Student: How does an antibody grip a helical surface where acidic side chains sit among greasy ones? The target is the exodeoxyribonuclease 7 small subunit from Ruminococcus: MAFETHMKELRELTQKLEQGNLPLEEAVQLYHKGMELAVSCQEELQTAKLQISKQTVPAQEQEVHDGSEA

The starting antibody Fv is: VH: DVHLQESGPGLVKPSQSLSLTCYVTGYSITSAAYSTWIRQFPGNKLEWMGYIMYAGLTSYNPSLKNRISITRDTSKNQFFLKLNSVTAEDTASYYCAAVYLLNVRLSAYWGQGTTLTVSS VL: QIVLTQSPAIMSASPGEKVTLTCSASSTSSYSRLYWYQQKPGSSPKLWIYSTSNLASGVPARFSGSGSGTSYSLTISSLEAEDGASYFCHQRDLGTMTFGGGTKLEIK

Computed backbone of the complex, before any changes:
């Protein structure tokens, strides 16, 4: 649901940028929004991958390694 | 392993500018979805100050947008905070943080923080 | 701009109890996802839960996250003494990020 909505927004935004004729400031704002939508889509896919892993190998997949500790 | 460390002066006089550096090792800052500055006031309230994205685009907290600048040097793997016209209300612990979206997980790495005091 | 509200500011509970922390948003973000950070005195915040319900690395299975829209929660199924900390919710919207005011969880 949220992934498909964000992908649709990204597609529409890309088409608007490709048509041109946008003021520079507006084009930069749409580019920024596109970058954030791309990050959001990638996070949604990572969440879906994690949920699938929990269903197929739940005990082994509950231990997620994180490189945040230094 | 990703490590972030803040560096800056510790003490700044009112009306001057605060400048901080975030030193990053382990992964490139151009691979981070967000490279972010956050501060924590006395009393523990956290405030997002702004970020610079992987492609170099910046966004700032509207309450700071006239005083703040975030930049980076990708060749040194460092990003920077500049905050102009500081007052005693800017006294806080300042953190840098980076968010990575690699493979199966999202990871957020924070520096240890550096305390900045604004005082005469 | 989204405001995140966490109440109460201080909560006390005993080991073994089920604890639920709440976070309310003033409006629905563009991404409808929420993050939780745990912070102990003298340390920087640590990512605890990402994307509403995913545990960060090293987080015990007794923690879980849920919610959508404007209402989110972090639940500890059976409280341990080591869980005493401040917990902050965090959210991204388009071009902005926000933190809640935090809930300090004290162990009786």
């Amino acid at each position: 649901m949220a992934f498909e909505t964000h992908m649709k927004e990204l597609r529409e935004l890309t088409q608007k940028l490709e048509q041109g004729n946008l003021p520079l400031e507006e084009a930069v704002q749409l580019y920024h929004k596109g970058m954030e939508l791309a990050v959001s889509c990638q996070e949604e896919l990572q969440t879906a991958k994690l949920q699938i892993s929990k269903q197929t190998v739940p005990a082994q997949e509950q231990e997620v390694h994180d490189g945040s500790e230094a | 392993d990703v490590h972030l460390q803040e560096s800056g002066p510790g003490l700044v006089k009112p009306s001057q500018s605060l400048s901080l550096t975030c030193y990053v090792t382990g992964y490139s800052i151009t691979s981070a979805a967000y490279s972010t500055w956050i501060r924590q006031f006395p009393g523990n309230k956290l405030e997002w100050m702004g970020y610079i994205m992987y492609a170099g685009l910046t966004s700032y907290n509207p309450s700071l947008k006239n005083r703040i600048s975030i930049t980076r040097d990708t060749s040194k793997n460092q990003f920077f905070l500049k905050l102009n016209s500081v007052t005693a209300e800017d006294t806080a612990s300042y953190y840098c943080a980076a968010v990575y979206l690699l493979n199966v997980r999202l990871s957020a790495y924070w520096g240890q923080g550096t305390t900045l005091t604004v005082s005469s | 701009q989204i405001v995140l509200t966490q109440s109460p500011a201080i909560m006390s509970a005993s080991p073994g109890e089920k604890v639920t922390l709440t976070c309310s948003a003033s409006s629905t973000s563009s991404y409808s996802r929420l993050y939780w950070y745990q912070q102990k005195p003298g340390s920087s915040p640590k990512l605890w839960i990402y994307s509403t319900s995913n545990l960060a690395s090293g987080v015990p299975a007794r923690f879980s996250g849920s919610g959508s829209g404007t209402s989110y929660s972090l639940t500890i199924s059976s409280l341990e003494a080591e869980d005493g900390a401040s917990y902050f919710c965090h959210q991204r919207d388009l071009g902005t990020m926000t933190f809640g005011g935090g809930t300090k969880l004290e162990i009786k």

Tutor: It must cover the nonpolar patches while giving buried carboxylates partners in place of water. All structures and binding outcomes here are computed, not measured. H: and L: mark the antibody's heavy and light chains, each numbered sequentially, and target residues have no prefix.

Student: L:R92, in CDR-L3, forms a salt bridge with E43. Is the L:R92Y candidate a poorer binder than the start?

Tutor: Yes, it is predicted to be poorer. No reliable pose emerges, but losing a positive charge beside an acid is a likely cause.

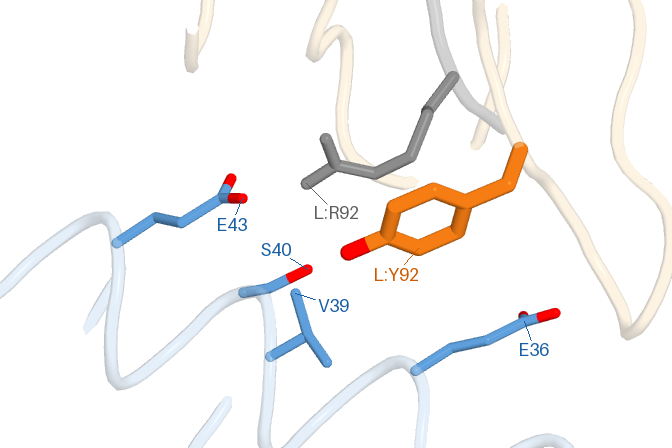
L:R92Y near E36, V39, S40 and E43, with the old side chain gray, the new one orange and target residues blue. Dashes in these pictures mark polar contacts in a single prediction; the description keeps to bonds found in a majority of the models.

Student: H:R105, in CDR-H3, rests against V64. Would H:R105P be a gain or a loss?

Tutor: A predicted gain, so it is carried forward. The binder shifts, proline just grazes Q46, and H:L101 leaves Q42. Those contacts hardly explain the gain, though proline may stiffen the loop usefully.

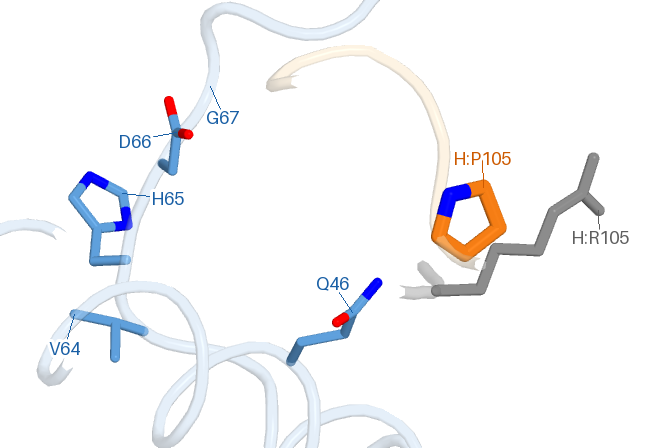
H:R105P with Q46 and V64.

Student: H:Y34, in CDR-H1, lies against V39, while L:D93 brushes E36. Does combining H:Y34F and L:D93R enhance affinity over the best design so far?

Tutor: No, predicted affinity is diminished, and the pose is uncertain. Either the missing hydroxyl or the reversed charge could be responsible.

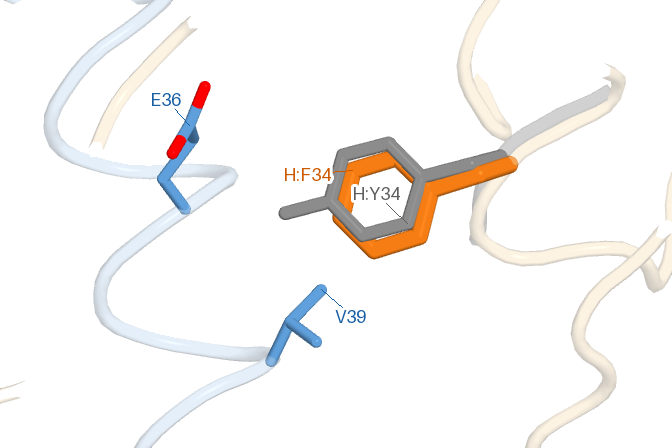
H:Y34F overlaid on the earlier pose, beside E36 and V39.

Student: Would H:Y34L alone, at that V39 contact, be preferred?

Tutor: No, the tyrosine version is expected to bind better. The candidate cannot be placed confidently. Leucine keeps the greasiness, so tyrosine's shape or hydroxyl probably matters.

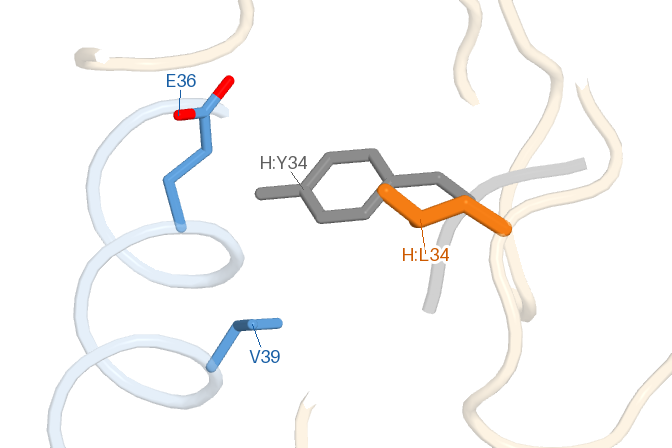
H:Y34L overlaid on the earlier pose, beside E36 and V39.

Student: The backbone of L:G95, in CDR-L3, hydrogen-bonds to E36. Is L:G95L a poorer binder?

Tutor: Yes, far poorer in the prediction, with no dependable pose. A side chain here may crowd the interface or bend the backbone away from E36.

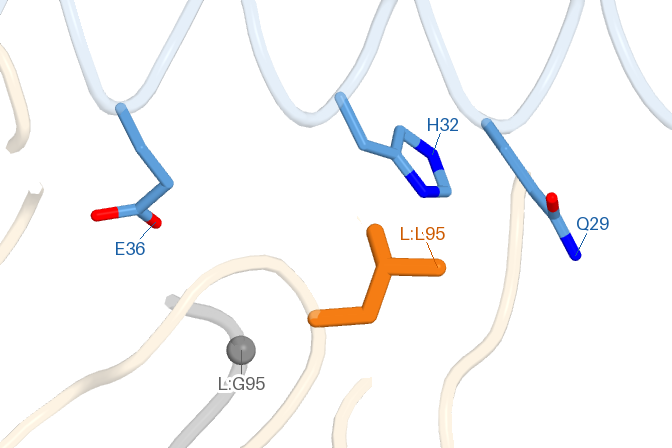
L:G95L with Q29, H32 and E36.

Student: Would L:G95I, at the same E36 contact, be a gain or a loss?

Tutor: A predicted loss, again without a trustworthy pose. Both replacements suggest that this turn needs glycine's small size or backbone freedom.

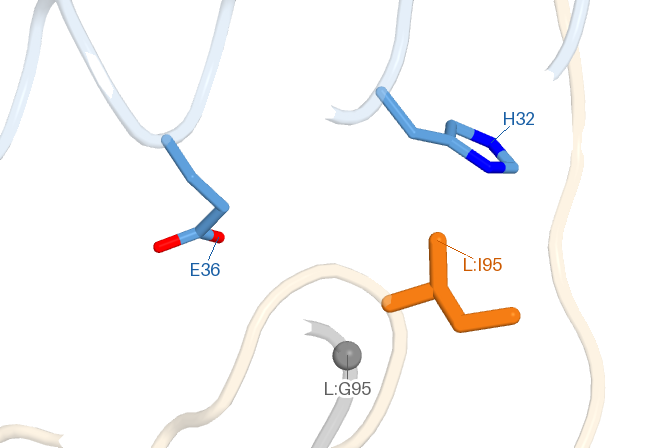
L:G95I with H32 and E36.

Student: H:Y54, in CDR-H2, leans on M35. Does H:Y54W enhance affinity?

Tutor: Yes, computed affinity is enhanced, and it joins H:R105P in the best design so far. Tryptophan spans M35 and V39, probably burying more nonpolar surface. Elsewhere, H:A33 eases off V39, the H:L106 backbone bonds to Q46, and L:Y50 meets L50.

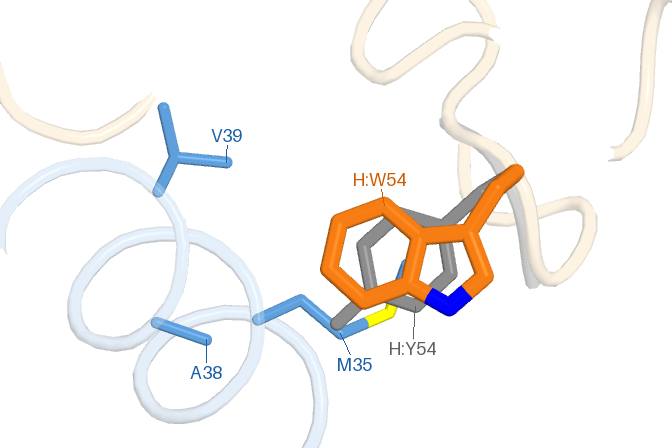
H:Y54W near M35, A38 and V39, with the old binder overlaid on the new pose.

Student: Would L:R92I, replacing the arginine paired with E43, be preferred?

Tutor: No, the arginine version is predicted to bind far better. Isoleucine, like tyrosine, yields no convincing pose, which strengthens the case for a positive charge here.

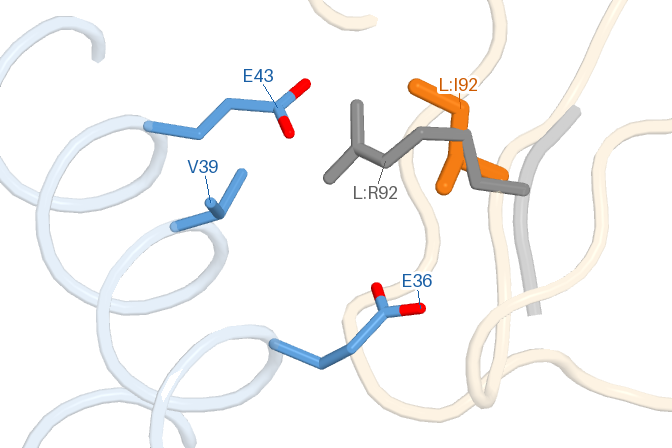
L:R92I overlaid on the earlier pose, near E36, V39 and E43.

Student: L:N54, in CDR-L2, touches L50. Is L:N54R a poorer binder?

Tutor: Yes, it is modelled as poorer. Arginine hydrogen-bonds to the T47 backbone, but H:L106 loses its bond to Q46. Positive charge may also be less welcome near the target's K54.

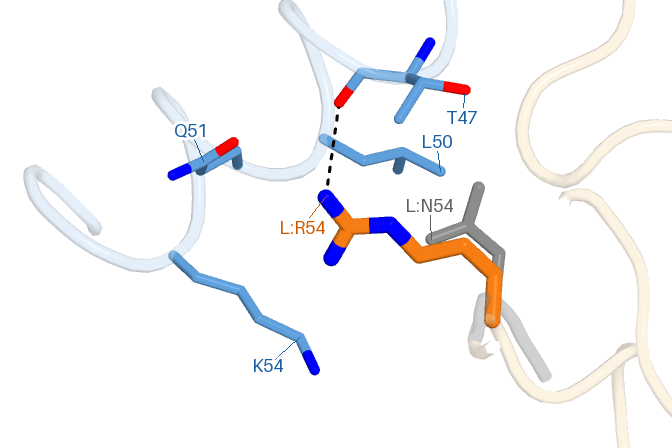
L:N54R with T47, L50 and K54.

Student: H:L57, in CDR-H2, nestles against Y31, H32 and M35. Would H:L57V, together with L:N54M at the L50 contact, be a gain or a loss?

Tutor: Neither, by prediction, so the pair is not kept. Valine retains leucine's partners, methionine touches T47 and L50, and L:S51 gains a hydrogen bond to T47. Both replacements may be tolerated, or their effects may cancel.

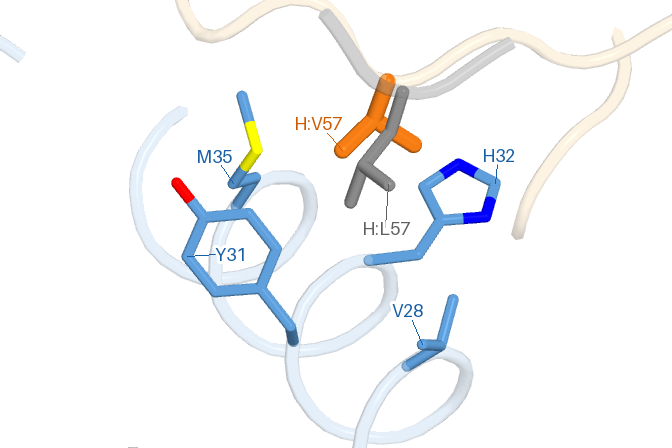
H:L57V with V28, Y31, H32 and M35.

Student: L:Y31, in CDR-L1, covers E36 and L37 and makes a backbone hydrogen bond to S40. Does L:Y31N enhance affinity?

Tutor: No, expected affinity is diminished. Asparagine hydrogen-bonds to S40 and L:R33 settles against E43, but apparently neither makes up for the ring's lost packing.

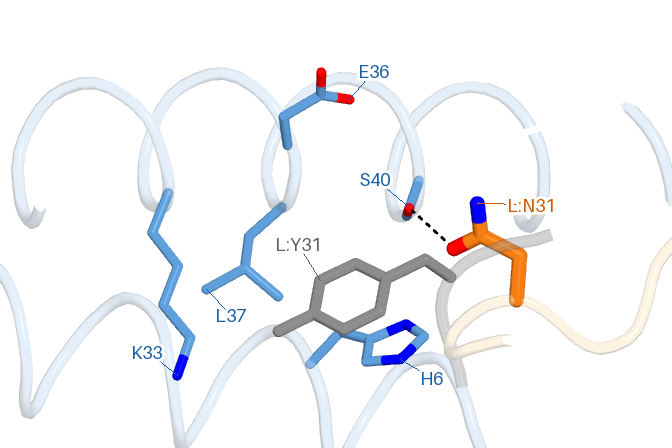
L:Y31N with E36, L37 and S40.

Student: H:A33, in CDR-H1, now only skims V39. Would H:A33Y be preferred?

Tutor: No, the best design so far is predicted to bind far better. Tyrosine reaches V39, but the pose moves: H:W54 and H:L101 lose V39, and H:L57 loses M35. The ring seems to displace its neighbours, at a cost that new contacts from H:M53 to H32 and L:R92 to E36 do not repay.

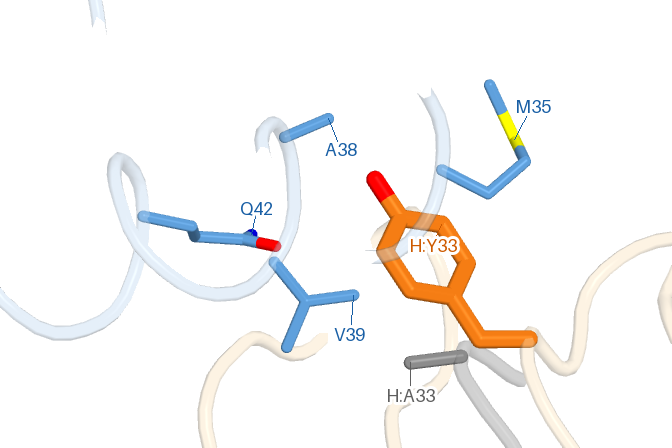
H:A33Y with M35, A38, V39 and Q42.

Student: H:Y51, in CDR-H2, hydrogen-bonds to H32 and E36. Is H:Y51A a poorer binder?

Tutor: Yes, computed binding is far poorer, with no credible pose. Alanine's side chain cannot make those bonds and probably leaves a cavity.

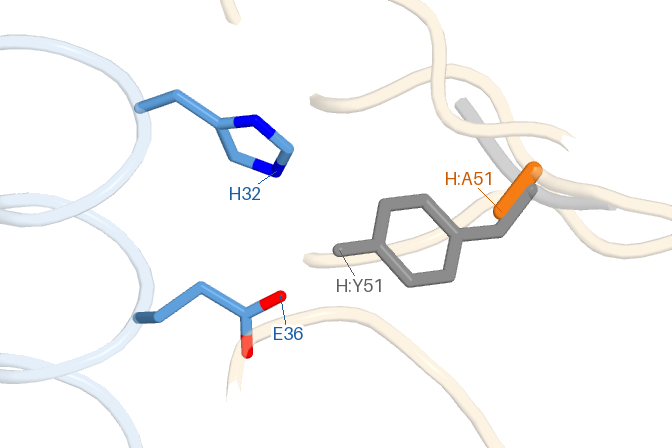
H:Y51A overlaid on the earlier pose, beside H32 and E36.

Student: Would H:L57F, where leucine meets Y31, H32 and M35, be a gain or a loss?

Tutor: A large predicted loss. Phenylalanine keeps those partners and adds V28. Across the interface, L:Y31 trades its L37 contact and S40 hydrogen bond for packing against H6 and S40. The contacts do not clearly explain so large a loss, but since valine seems tolerated, excess bulk is a plausible cause.

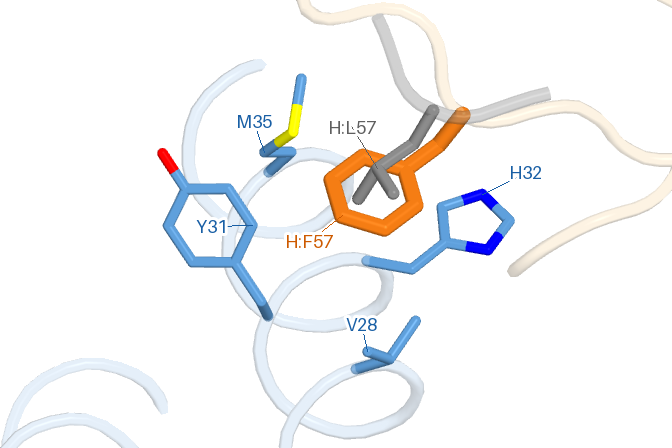
H:L57F with V28, Y31, H32 and M35.

Student: L:Y35, in CDR-L1, presses against E43 and hydrogen-bonds to it. Does L:Y35K enhance affinity?

Tutor: No, modelled affinity is comparable, so tyrosine stays. Lysine forms a salt bridge with E43 and L:R92 gains one with E36, while hydrogen bonds from L:S51 to E43 and H:L106 to Q46 disappear. These changes may roughly balance.

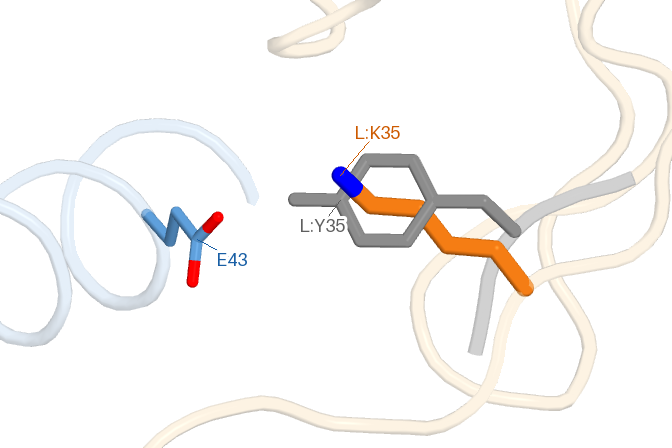
L:Y35K with E43.

Student: H:P105 grazes Q46, and L:R92 pairs with E43. Would H:P105I with L:R92Y be preferred?

Tutor: No, the best design so far is expected to bind far better, and this candidate has no reliable pose. L:R92Y is unfavorable alone and probably contributes, but the share due to H:P105I is unknown.

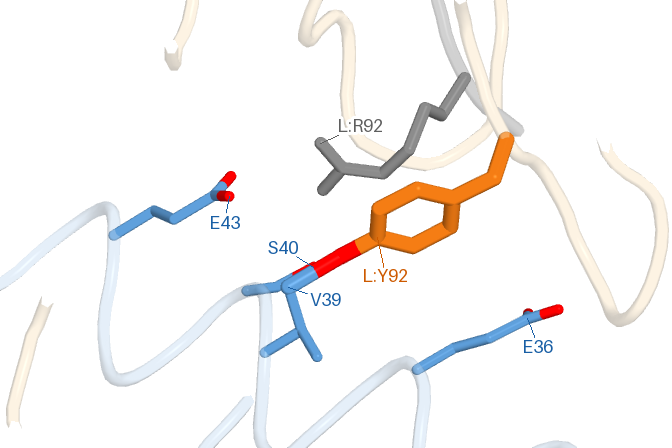
L:R92Y with E36, V39, S40 and E43.

Student: H:L102, in CDR-H3, scarcely reaches Q42, and L:R33, in CDR-L1, only brushes E43. Is H:L102F with L:R33H a poorer binder?

Tutor: No, it is predicted to bind better, and both are kept. Phenylalanine lies against V39 and Q42, while histidine hydrogen-bonds to E44. H:L101 regains Q42 and L:Y31 meets K33, though L:Y50 leaves L50. Fuller packing, the new hydrogen bond or both could account for the gain.

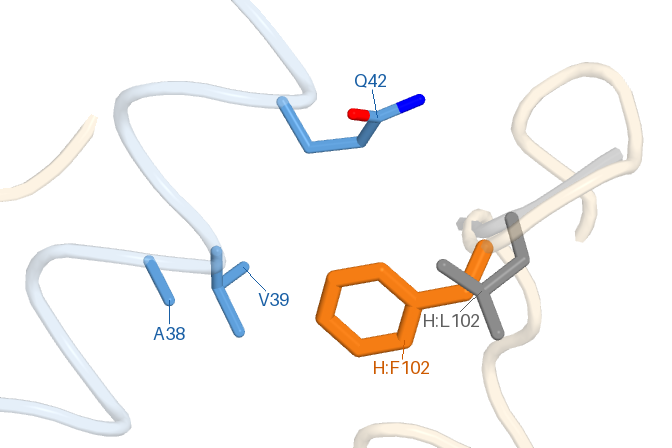
H:L102F near A38, V39 and Q42, with the old binder overlaid on the new pose.

Student: Which design is best overall?

Tutor: The one carrying H:Y54W, H:L102F, H:R105P and L:R33H. It is predicted to bind far better than the start, with moderate confidence in its interface: VH: DVHLQESGPGLVKPSQSLSLTCYVTGYSITSAAYSTWIRQFPGNKLEWMGYIMWAGLTSYNPSLKNRISITRDTSKNQFFLKLNSVTAEDTASYYCAAVYLFNVPLSAYWGQGTTLTVSS VL: QIVLTQSPAIMSASPGEKVTLTCSASSTSSYSHLYWYQQKPGSSPKLWIYSTSNLASGVPARFSGSGSGTSYSLTISSLEAEDGASYFCHQRDLGTMTFGGGTKLEIK

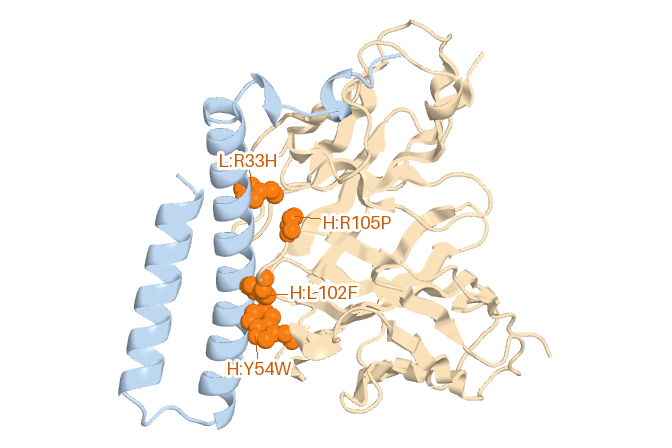
The final complex, with the target pale blue, the binder pale orange and side chains that differ from the start as orange spheres.

Student: So what does this target want from a binder?

Tutor: The predictions favor broad nonpolar cover over M35 and V39, from tryptophan at H:54 and possibly phenylalanine at H:102, whose benefit is seen only alongside histidine at L:33. They also favor proline at H:105, a modest aliphatic side chain at H:57, and tyrosine at L:31 lying across E36 and L37.

Around the acids, they favor hydrogen-bond donors and well-placed positive charge. In the final model, E36 is held by H:Y34, H:Y51 and L:R92, which pairs with E43 in earlier designs. E43 takes hydrogen bonds from L:S51 and L:Y35, and lysine does about as well at L:35.

They argue against removing the L:R92 charge, giving up the tyrosines around E36, or putting arginine at L:54. They also disfavor added bulk at H:A33, H:L57 and L:G95, even where a larger side chain would touch more of the target.